Scientist: What surface does this nanobody cover on its target, a TetR/AcrR family transcriptional regulator from Actinomycetes?

The target sequence is: MTSTDTTATASTSKPAKRGRPGYDRDSLVRVCVEVFNRRGYEATSMGALAEELGISKSAIYHHVKSKEEILDAALSHSLAELEEVVASAAAQDLRAIEELEAIITESVNVLTRSLPYVTLLLRLRGNSELETAALRRRREITLRIAQLIDQAQQDGDIRSDIDARTASRLAMGMVNSIVDWFRPERAEGAAPLAQTVSGLLLGGLRKG

The starting nanobody is: EVQLVESGGGLVQAGGSLRLSCVASGITLSGDILAWYRQPPGNERDWVATIWASVTKYADSVKGRFTVSRDNAKNTLYLQMNSLEPEDTATYYCWDKSNLIWGQGTLVTVSS

This is the structural model for those sequences.
């Protein structure tokens, strides 16, 4: 019985049409990352990607040579955006607490804008040199945040009874948790998420 | 002892080029936020450029003319300065923002 499948041509997604233009590389990578996030990167074969996308394996191989190439492109995308946030804040002449606020705010904006890519980055297991290199880049961001918290403590702007490295990990944990529950399609008149996160974090860190 | 030592400054005609180097000792620059600043005679230090990871940022006054780079193997930060103008005359300092360490500076004089 396939009646529901036949009627599903009126489904939310546009049904596959004969002669549909192929993906360009960027759009292919995006949809593959979404599959990786649903099924797990390690568990998803190129054949499974082809099946999920409704295209041939040769159509995928036209754009990318391997699953690892897709992973590399996705990780490079999200890391470049996050590194840009840190570098941009650093280039301004801000007090440490102001630089920290800017990084938190813009990191939330990157995360919500690039949710599938950041989700993949945050779920890395470190099973390859590619993943190990990406994890190293991720740790540098956390270290910078710890440096800023430490400097803000010395400036008298942040409470001194909290270890800066611990606070940095907790701050990043709060920001990163958004990938587990944020649904862009369900956002309804809520205050900007970046302001909420920034307010919670800085409200807890500011010296009295 | 941790030091940042700039070199490569000097006198150059307008329209010319110079490459500044900043060599670190006692510390490894890899992973640090590094910057160039300049102090024109009688003025405050102005930001010129910042590099972290592979991301670079430039002051508007130098965009398209200056390029910051680094060589982690040589523990060295560079500033390539092209199309120099008299207004670029200043003492140029490298700065390790991650460790809050300044270099001693190198003088660049651009003559008209």
């Amino acid at each position: 019985m396939t009646s529901t499948d036949t009627t599903a041509t009126a489904s939310t997604s546009k049904p596959a049409k004969r002669g549909r233009p192929g993906y360009d590389r960027d759009s292919l990578v995006r949809v593959c990352v979404e599959v990786f996030n649903r099924r797990g990167y390690e568990a998803t074969s190129m054949g499974a990607l082809a099946e999920e996308l409704g295209i041939s394996k040769s159509a995928i191989y036209h754009h990318v040579k391997s699953k690892e190439e897709i992973l590399d492109a996705a990780l490079s995308h999200s890391l470049a955006e996050l590194e840009e946030v840190v570098a941009s804040a650093a280039a301004q002449d801000l007090r440490a607490i102001e630089e920290l606020e800017a990084i938190i705010t813009e990191s939330v904006n990157v995360l919500t804008r690039s949710l599938p890519y950041v989700t993949l980055l945050l779920r890395l297991r470190g099973n390859s040199e590619l993943e190990t290199a990406a994890l190293r880049r991720r740790r540098e961001i956390t270290l910078r945040i710890a440096q800023l918290i430490d400097q803000a403590q010395q400036d008298g702007d942040i409470r001194s009874d909290i270890d800066a490295r611990t606070a940095s990990r907790l701050a990043m944990g709060m920001v990163n948790s958004i990938v587990d529950w944020f649904r862009p399609e369900r956002a309804e008149g809520a205050a900007p998420l970046a302001q909420t996160v920034s307010g919670l974090l800085l409200g807890g860190l500011r010296k009295g | 002892e941790v030091q940042l030592v700039e070199s490569g400054g000097g006198l150059v005609q307008a329209g010319g080029s110079l490459r500044l180097s900043c060599v670190a000792s006692g510390i490894t620059l890899s992973g640090d936020i590094l910057a160039w600043y300049r102090q024109p005679p009688g003025n405050e230090r102005d930001w010129v450029a910042t590099i972290w990871a592979s991301v670079t940022k430039y002051a508007d006054s130098v965009k398209g003319r200056f390029t910051v780079s680094r060589d982690n193997a040589k523990n060295t930060l560079y500033l390539q300065m092209n199309s120099l103008e008299p207004e670029d005359t200043a003492t140029y300092y490298c700065w390790d923002k991650s460790n809050l360490i300044w270099g001693q500076g190198t003088l660049v004089t651009v003559s008209s």

Colleague: It covers neighbouring helices, where small hydrophobic residues lie among glutamates and arginines. Computation, not experiment, supplies every structure and binding outcome here. Numbering runs sequentially along each chain, without an antibody scheme. Each step mutates the working design, the best binder so far.

Scientist: The first step is p.Gly31Asn with p.Ile33Gln, in CDR1. Gly31 grazes target Glu140, and Ile33 rests on target Ala90 and Arg144. How does recognition change?

Colleague: Predicted recognition worsens greatly, and no reliable pose emerges. A polar amide may suit the Ala90 patch poorly, though losing the flexible glycine could also matter.

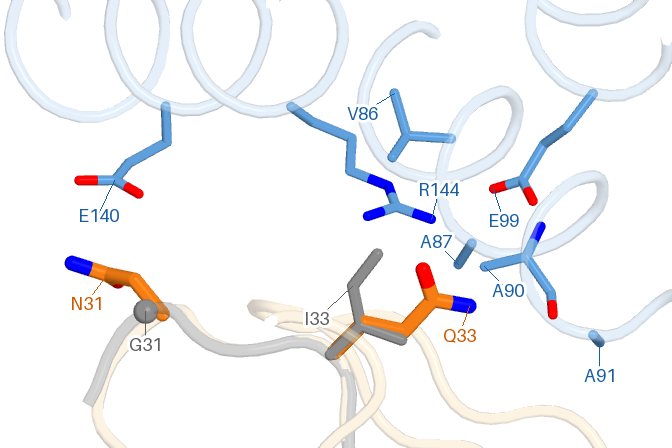
Mutations p.Ile33Gln and p.Gly31Asn are overlaid on the earlier pose, with old side chains gray, new ones orange, and target residues, including Ala90, Glu140 and Arg144, blue. Dashes in these pictures mark polar contacts in a single prediction; only those that persist from model to model count as bonds in the text.

Scientist: What do p.Trp52Ile and p.Ser98Trp do to affinity? In CDR2, Trp52 covers target Glu83, Val86, Glu140 and Ile141; in CDR3, Ser98 skims target Arg144 and Gln147.

Colleague: Predicted affinity falls sharply, and the binder's placement becomes uncertain. Isoleucine probably cannot replace a broad ring, and tryptophan may crowd serine's space.

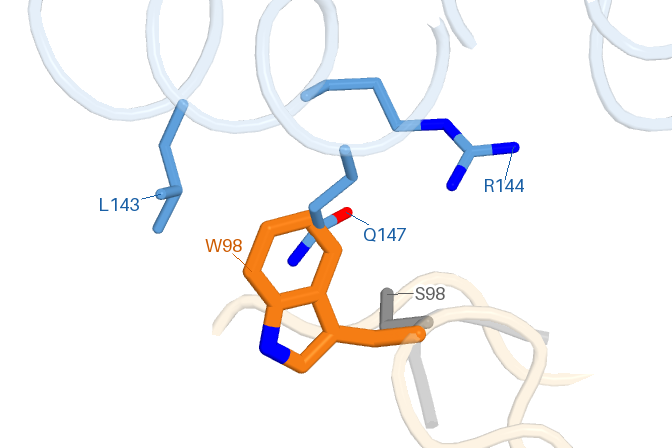
Mutation p.Ser98Trp is overlaid on the earlier pose beside target Leu143, Arg144 and Gln147.

Scientist: Is binding lost or gained with p.Ile33Thr and p.Val55Tyr? Ile33 meets target Ala90 and Arg144, while CDR2's Val55 lies against target Glu83, Glu84 and Ala87.

Colleague: Predicted binding declines steeply. There is no dependable pose to inspect, but polarity at 33 or bulk at 55 could be responsible.

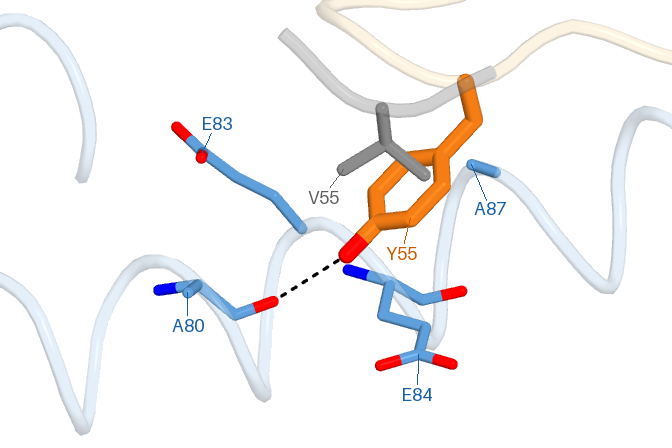
Mutation p.Val55Tyr appears with target Ala80, Glu83, Glu84 and Ala87.

Scientist: True or false: p.Val55Arg with p.Lys57Glu changes binding very little. Val55 has those same contacts, and nearby Lys57 forms a salt bridge with target Glu84 and a hydrogen bond with Ser88.

Colleague: False; modelled binding deteriorates badly, leaving no convincing pose. The new glutamate may repel target Glu84, and arginine may be too large at 55 despite its complementary charge.

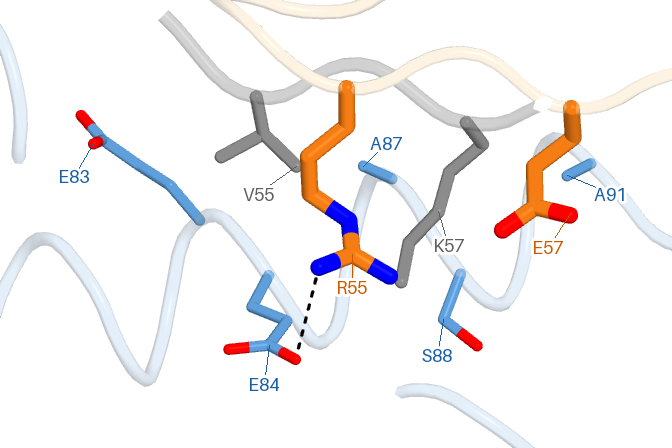
Mutations p.Val55Arg and p.Lys57Glu appear with target Glu83, Glu84 and Ser88.

Scientist: Is complex formation favoured or disfavoured by p.Trp52His with p.Ala53Lys? Trp52 spans the patch around target Val86 and Ile141, and Ala53 just reaches target Glu83.

Colleague: Strongly disfavoured in the prediction, with the pose unresolved. Histidine may be too small and polar for that patch, though lysine's effect cannot be separated.

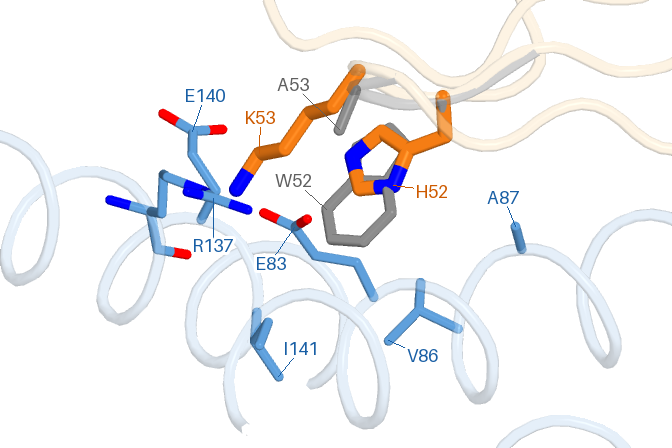
Mutations p.Trp52His and p.Ala53Lys are overlaid on the earlier pose near target Glu83, Val86 and Ile141.

Scientist: How do p.Ile33Val and p.Val55Ala alter recognition? Ile33 still touches target Ala90 and Arg144, and Val55 target Glu83, Glu84 and Ala87.

Colleague: Predicted recognition improves greatly, making this the working design. Val33 keeps both partners, while Ala55 keeps only Glu83. Binder Trp52 gains target Arg144, and binder Lys97 stops resting against target Ala90. Trimming these side chains without adding polarity may let the nanobody seat more comfortably.

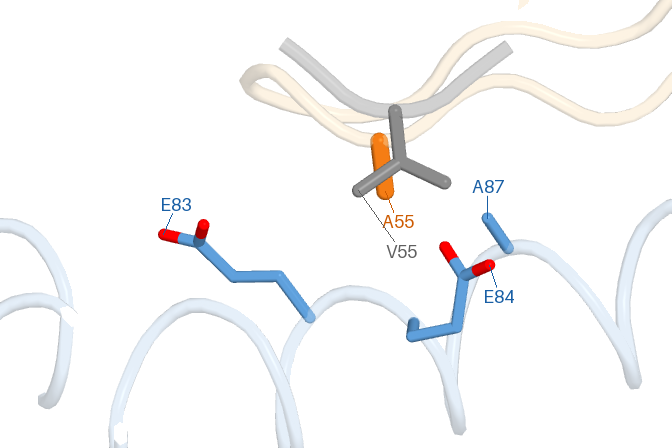
Mutation p.Val55Ala appears with target Glu83, Glu84 and Ala87.

Scientist: Evaluate the effect of p.Ala53Leu and p.Leu100Arg on affinity. Ala53 now rests on target Glu83, and CDR3's Leu100 brushes target Gln151.

Colleague: Predicted affinity increases, and both carry forward. Leu53 reaches target Glu140 as well as Glu83; Arg100 lies against target Gln151 and pairs with Asp155. Binder Ser98 gains hydrogen bonds to target Gln147 and Gln151, although binder Ser54 loses one to target Glu83. Broader contact from either loop could explain the gain.

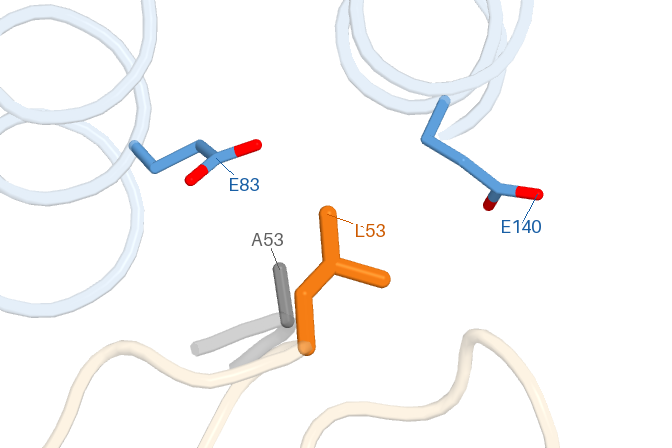
Mutation p.Ala53Leu appears with target Glu83 and Glu140.

Scientist: Is binding lost or gained with p.Lys97Arg and p.Arg100His? Arg100 has those new contacts. In CDR3, Lys97 hydrogen-bonds to the target's Ala90 backbone and pairs with its Glu99, close to its like-charged Arg144.

Colleague: Predicted binding declines. Arg97 adds a salt bridge to target Asp93, and His100 hydrogen-bonds to target Gln151, but the Asp155 bridge and both bonds from binder Ser98 disappear. Those losses may outweigh the additions.

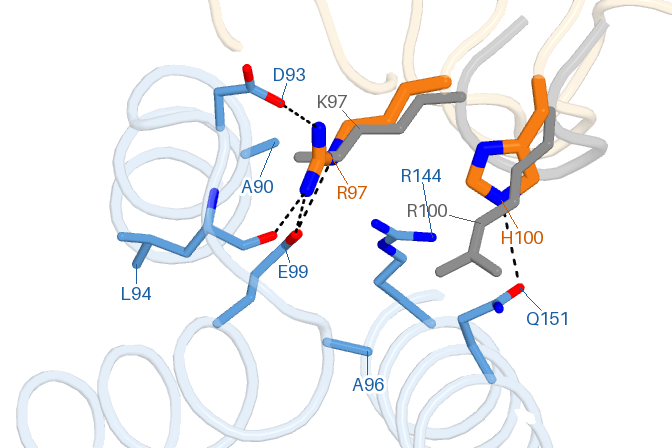
Mutations p.Lys97Arg and p.Arg100His appear with target Asp93, Glu99 and Gln151.

Scientist: True or false: p.Lys97Ile with p.Ser98Leu changes binding very little. Lys97 engages target Ala90 and Glu99, and Ser98 target Gln147 and Gln151.

Colleague: False; computed binding deteriorates severely, without a trustworthy pose. Neither new side chain can hydrogen-bond, and leucine may also be too bulky at 98.

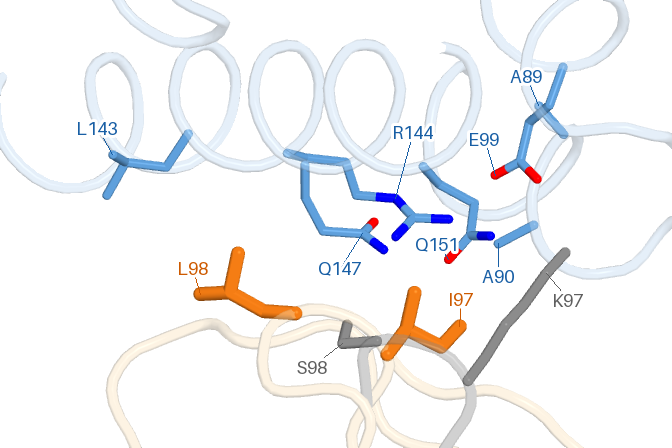
Mutations p.Lys97Ile and p.Ser98Leu appear with target Glu99, Arg144 and Gln147.

Scientist: Do p.Asp32His and p.Leu53Arg favour or disfavour the complex? CDR1's Asp32 grazes target Gln147, while Leu53 lies across target Glu83 and Glu140.

Colleague: They are predicted to disfavour it. His32 finds no lasting partner. Arg53 pairs with target Glu83 and still touches Glu140, but approaches Arg137, whose repulsion may offset the salt bridge.

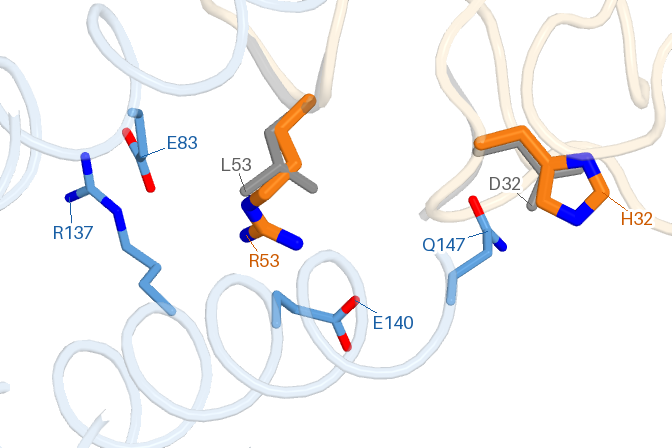
Mutations p.Leu53Arg and p.Asp32His appear with target Glu83, Arg137, Glu140 and Gln147.

Scientist: How does recognition respond to p.Trp52Phe and p.Lys57Val? Trp52 covers target Glu83, Val86, Glu140, Ile141 and Arg144. Lys57 pairs with target Glu84 and lies along Ala87, Ser88 and Ala91.

Colleague: Predicted recognition improves, giving a new working design. Phe52 trades target Arg144 for Ala87, which is also Val57's only partner. Binder Thr50 moves from target Ala91 to Ala87, binder Leu53 reaches target Arg137, and binder Ser54's backbone bonds to target Glu83. Binder Val33 loses target Ala90, and binder Ser98 its bond to target Gln151. A snugger CDR2 may more than repay the missing salt bridge.

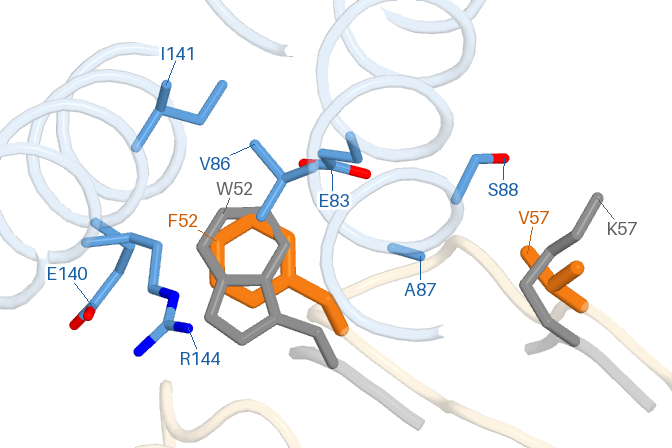
Mutations p.Trp52Phe and p.Lys57Val appear with target Val86, Ala87 and Ile141.

Scientist: What happens to affinity with p.Gly31Lys and p.Phe52Lys? Gly31 skims target Glu140, and Phe52 covers the patch around target Val86 and Ile141.

Colleague: Predicted affinity drops sharply. Lys31 pairs with target Glu140 but nears its positive Arg139. Lys52 retains only target Val86 and Ala87, and binder Ser98 loses its bond to target Gln147. Removing the ring that spans both helices is probably the main cost.

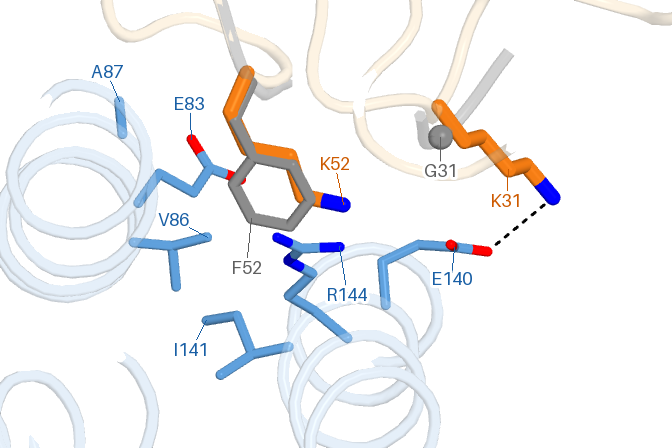
Mutations p.Phe52Lys and p.Gly31Lys appear with target Val86, Ala87 and Glu140.

Scientist: Is binding lost or gained with p.Thr50Ser and p.Ser98Gln? CDR2's Thr50 rests on target Ala87, and Ser98 hydrogen-bonds to target Gln147.

Colleague: Modelled binding declines. Gln98 keeps that bond and adds packing, while Ser50 only brushes target Ala87 and Ala91. Threonine's methyl may be missed, or glutamine may fit less easily.

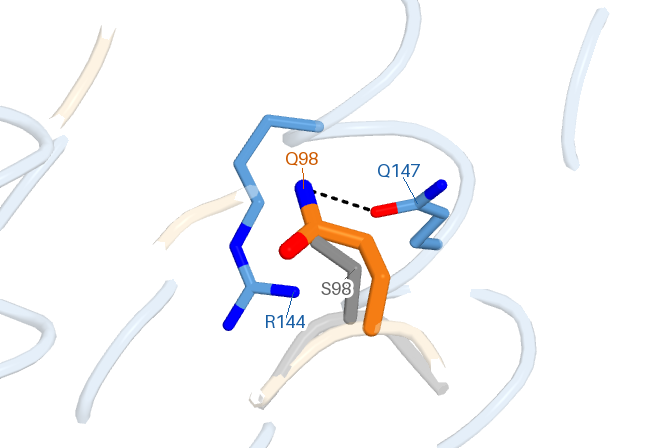
Mutation p.Ser98Gln appears with target Arg144 and Gln147.

Scientist: True or false: p.Lys97Val with p.Arg100Ser changes binding very little. Lys97 still engages target Ala90 and Glu99, while Arg100 now only grazes target Gln151.

Colleague: True, by prediction, so the working design stays. Val97 scarcely reaches target Ala90 and Arg144, and Ser100 has no stable contact. Relief from repulsion by Arg144 may balance the lost Glu99 bridge. This also casts suspicion on Leu98 in its earlier pairing with Ile97.

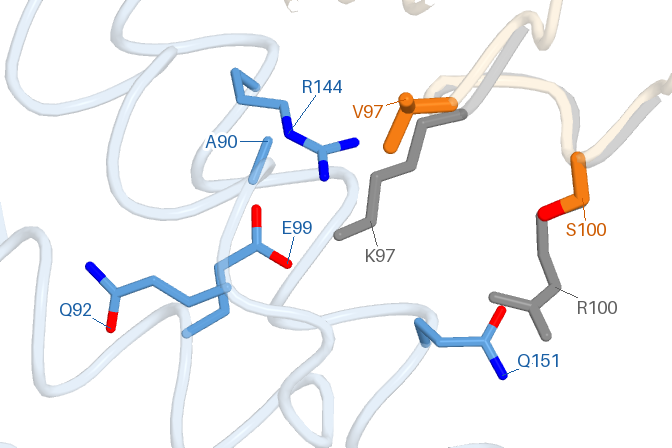
Mutations p.Lys97Val and p.Arg100Ser appear with target Ala90, Glu99, Arg144 and Gln151.

Scientist: Is complex formation favoured or disfavoured by p.Ser54Gly and p.Arg100Lys? CDR2's Ser54 bonds to target Glu83 and Arg137 through its hydroxyl, and to Glu83 through its backbone. Arg100 brushes target Gln151.

Colleague: Neither; predicted formation is about the same, and the pair is set aside. Gly54 keeps the backbone bond, Lys100 bonds to target Gln151, and target Ala90 packs against binder Val33 instead of Lys97. The hydroxyl seems dispensable, or its loss is compensated.

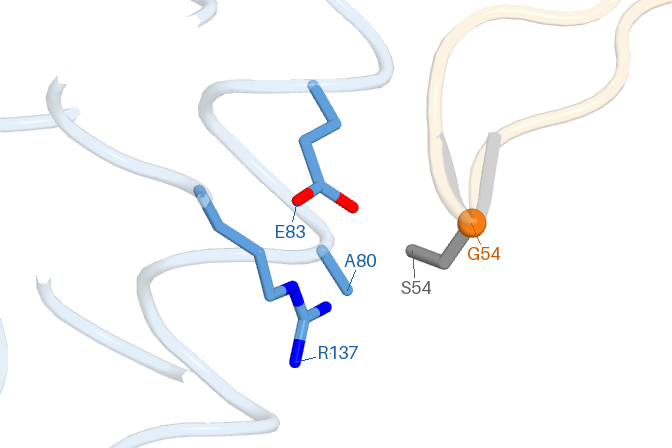
Mutation p.Ser54Gly appears with target Ala80, Glu83 and Arg137.

Scientist: How do p.Phe52Leu and p.Leu53Phe alter recognition? Phe52 spans both helices, and Leu53 touches target Glu83, Arg137 and Glu140.

Colleague: Predicted recognition worsens greatly. The pose shifts, leaving Leu52 on target Arg144 alone and Phe53 on target Glu140 and Arg144, and binder Ser54 loses its backbone bond. A ring next door apparently cannot replace one at 52.

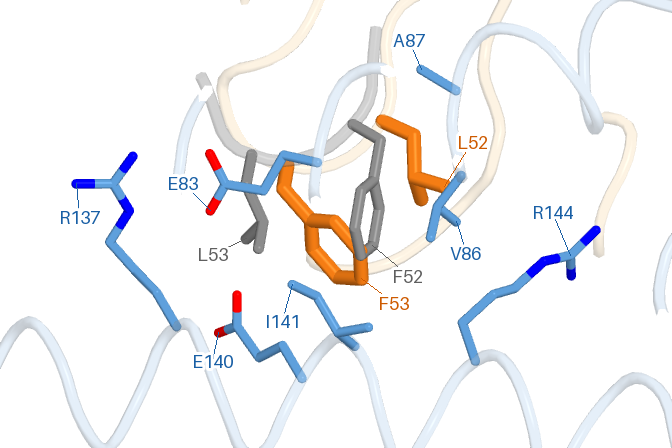
Mutations p.Phe52Leu and p.Leu53Phe appear with target Val86, Glu140 and Arg144.

Scientist: How does affinity respond to p.Ser30Glu and p.Ser54Glu? CDR1's Ser30 has no regular partner, and Ser54 bonds to target Glu83 and Arg137.

Colleague: There is no discernible effect on predicted affinity, so neither is kept. Glu30 remains unengaged, while Glu54 retains the backbone bond and leans on target Arg137. That bond needs no particular side chain, which may explain the tolerance.

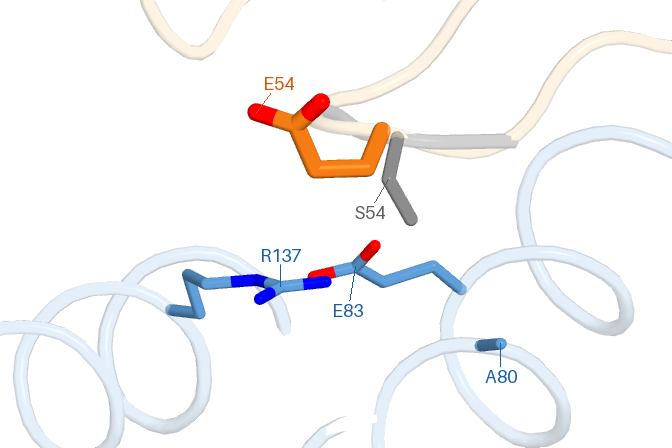
Mutation p.Ser54Glu appears with target Ala80, Glu83 and Arg137.

Scientist: Is binding lost or gained with p.Phe52Trp and p.Leu53Ile? Phe52 occupies the patch around target Val86, and Leu53 meets target Glu83, Arg137 and Glu140.

Colleague: Predicted binding declines. Trp52 adds target Arg144, but Ile53 misses target Arg137, and binder Ser54 loses its bond to that arginine and its backbone bond to target Glu83. The larger ring or isoleucine's branching may unsettle the loop.

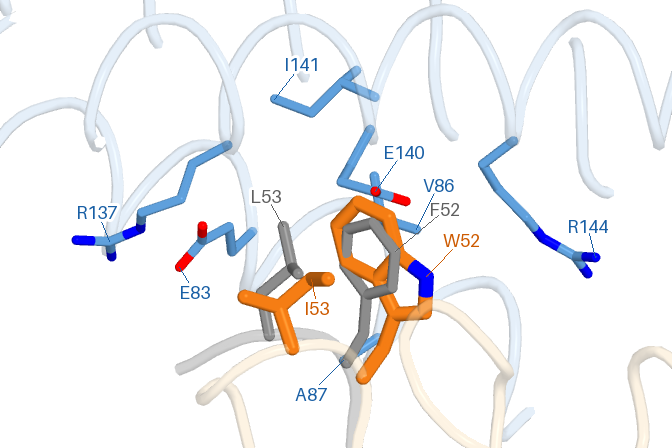
Mutations p.Phe52Trp and p.Leu53Ile appear with target Glu83, Arg137 and Arg144.

Scientist: Which design comes out best overall?

Colleague: The one carrying p.Ile33Val, p.Trp52Phe, p.Ala53Leu, p.Val55Ala, p.Lys57Val and p.Leu100Arg. It is predicted to bind far better than the start, with a confidently modelled interface.

Its sequence is: EVQLVESGGGLVQAGGSLRLSCVASGITLSGDVLAWYRQPPGNERDWVATIFLSATVYADSVKGRFTVSRDNAKNTLYLQMNSLEPEDTATYYCWDKSNRIWGQGTLVTVSS

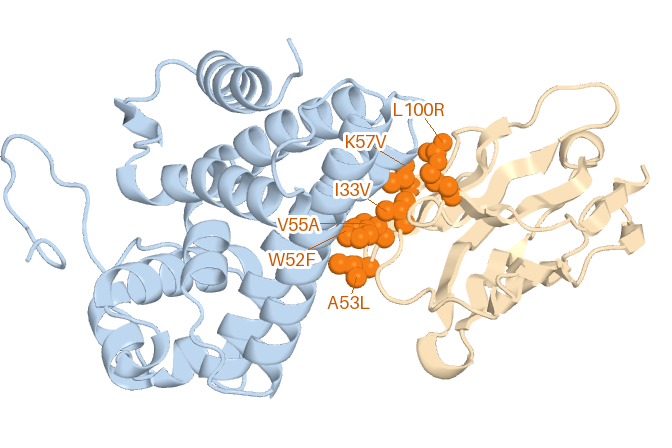
The whole final complex shows the target in pale blue and the binder in pale orange, with side chains that differ from the start as orange spheres.

Scientist: So what does this target want from a binder?

Colleague: The mutations come in pairs, so individual preferences are inferences. The predictions favour an interface carried by CDR2, with phenylalanine at 52 over target Val86 and Ile141, leucine at 53 reaching target Arg137, and a backbone bond from 54 to target Glu83. Even charged target residues offer packing surface along their carbon stems.

Around that core, they favour compact binder residues: Val33, Thr50, Ala55, Val57, and Ser98 bonding to target Gln147. Framework Trp47 covers target Ala91, while binder positions 30, 54, 97 and 100 tolerate some change. They disfavour aliphatic or polar replacements at 52, positive charge at 53, polarity at 33, and bulk at 55 or 98. On this surface, predicted binding seems to depend more on close fit than on extra salt bridges.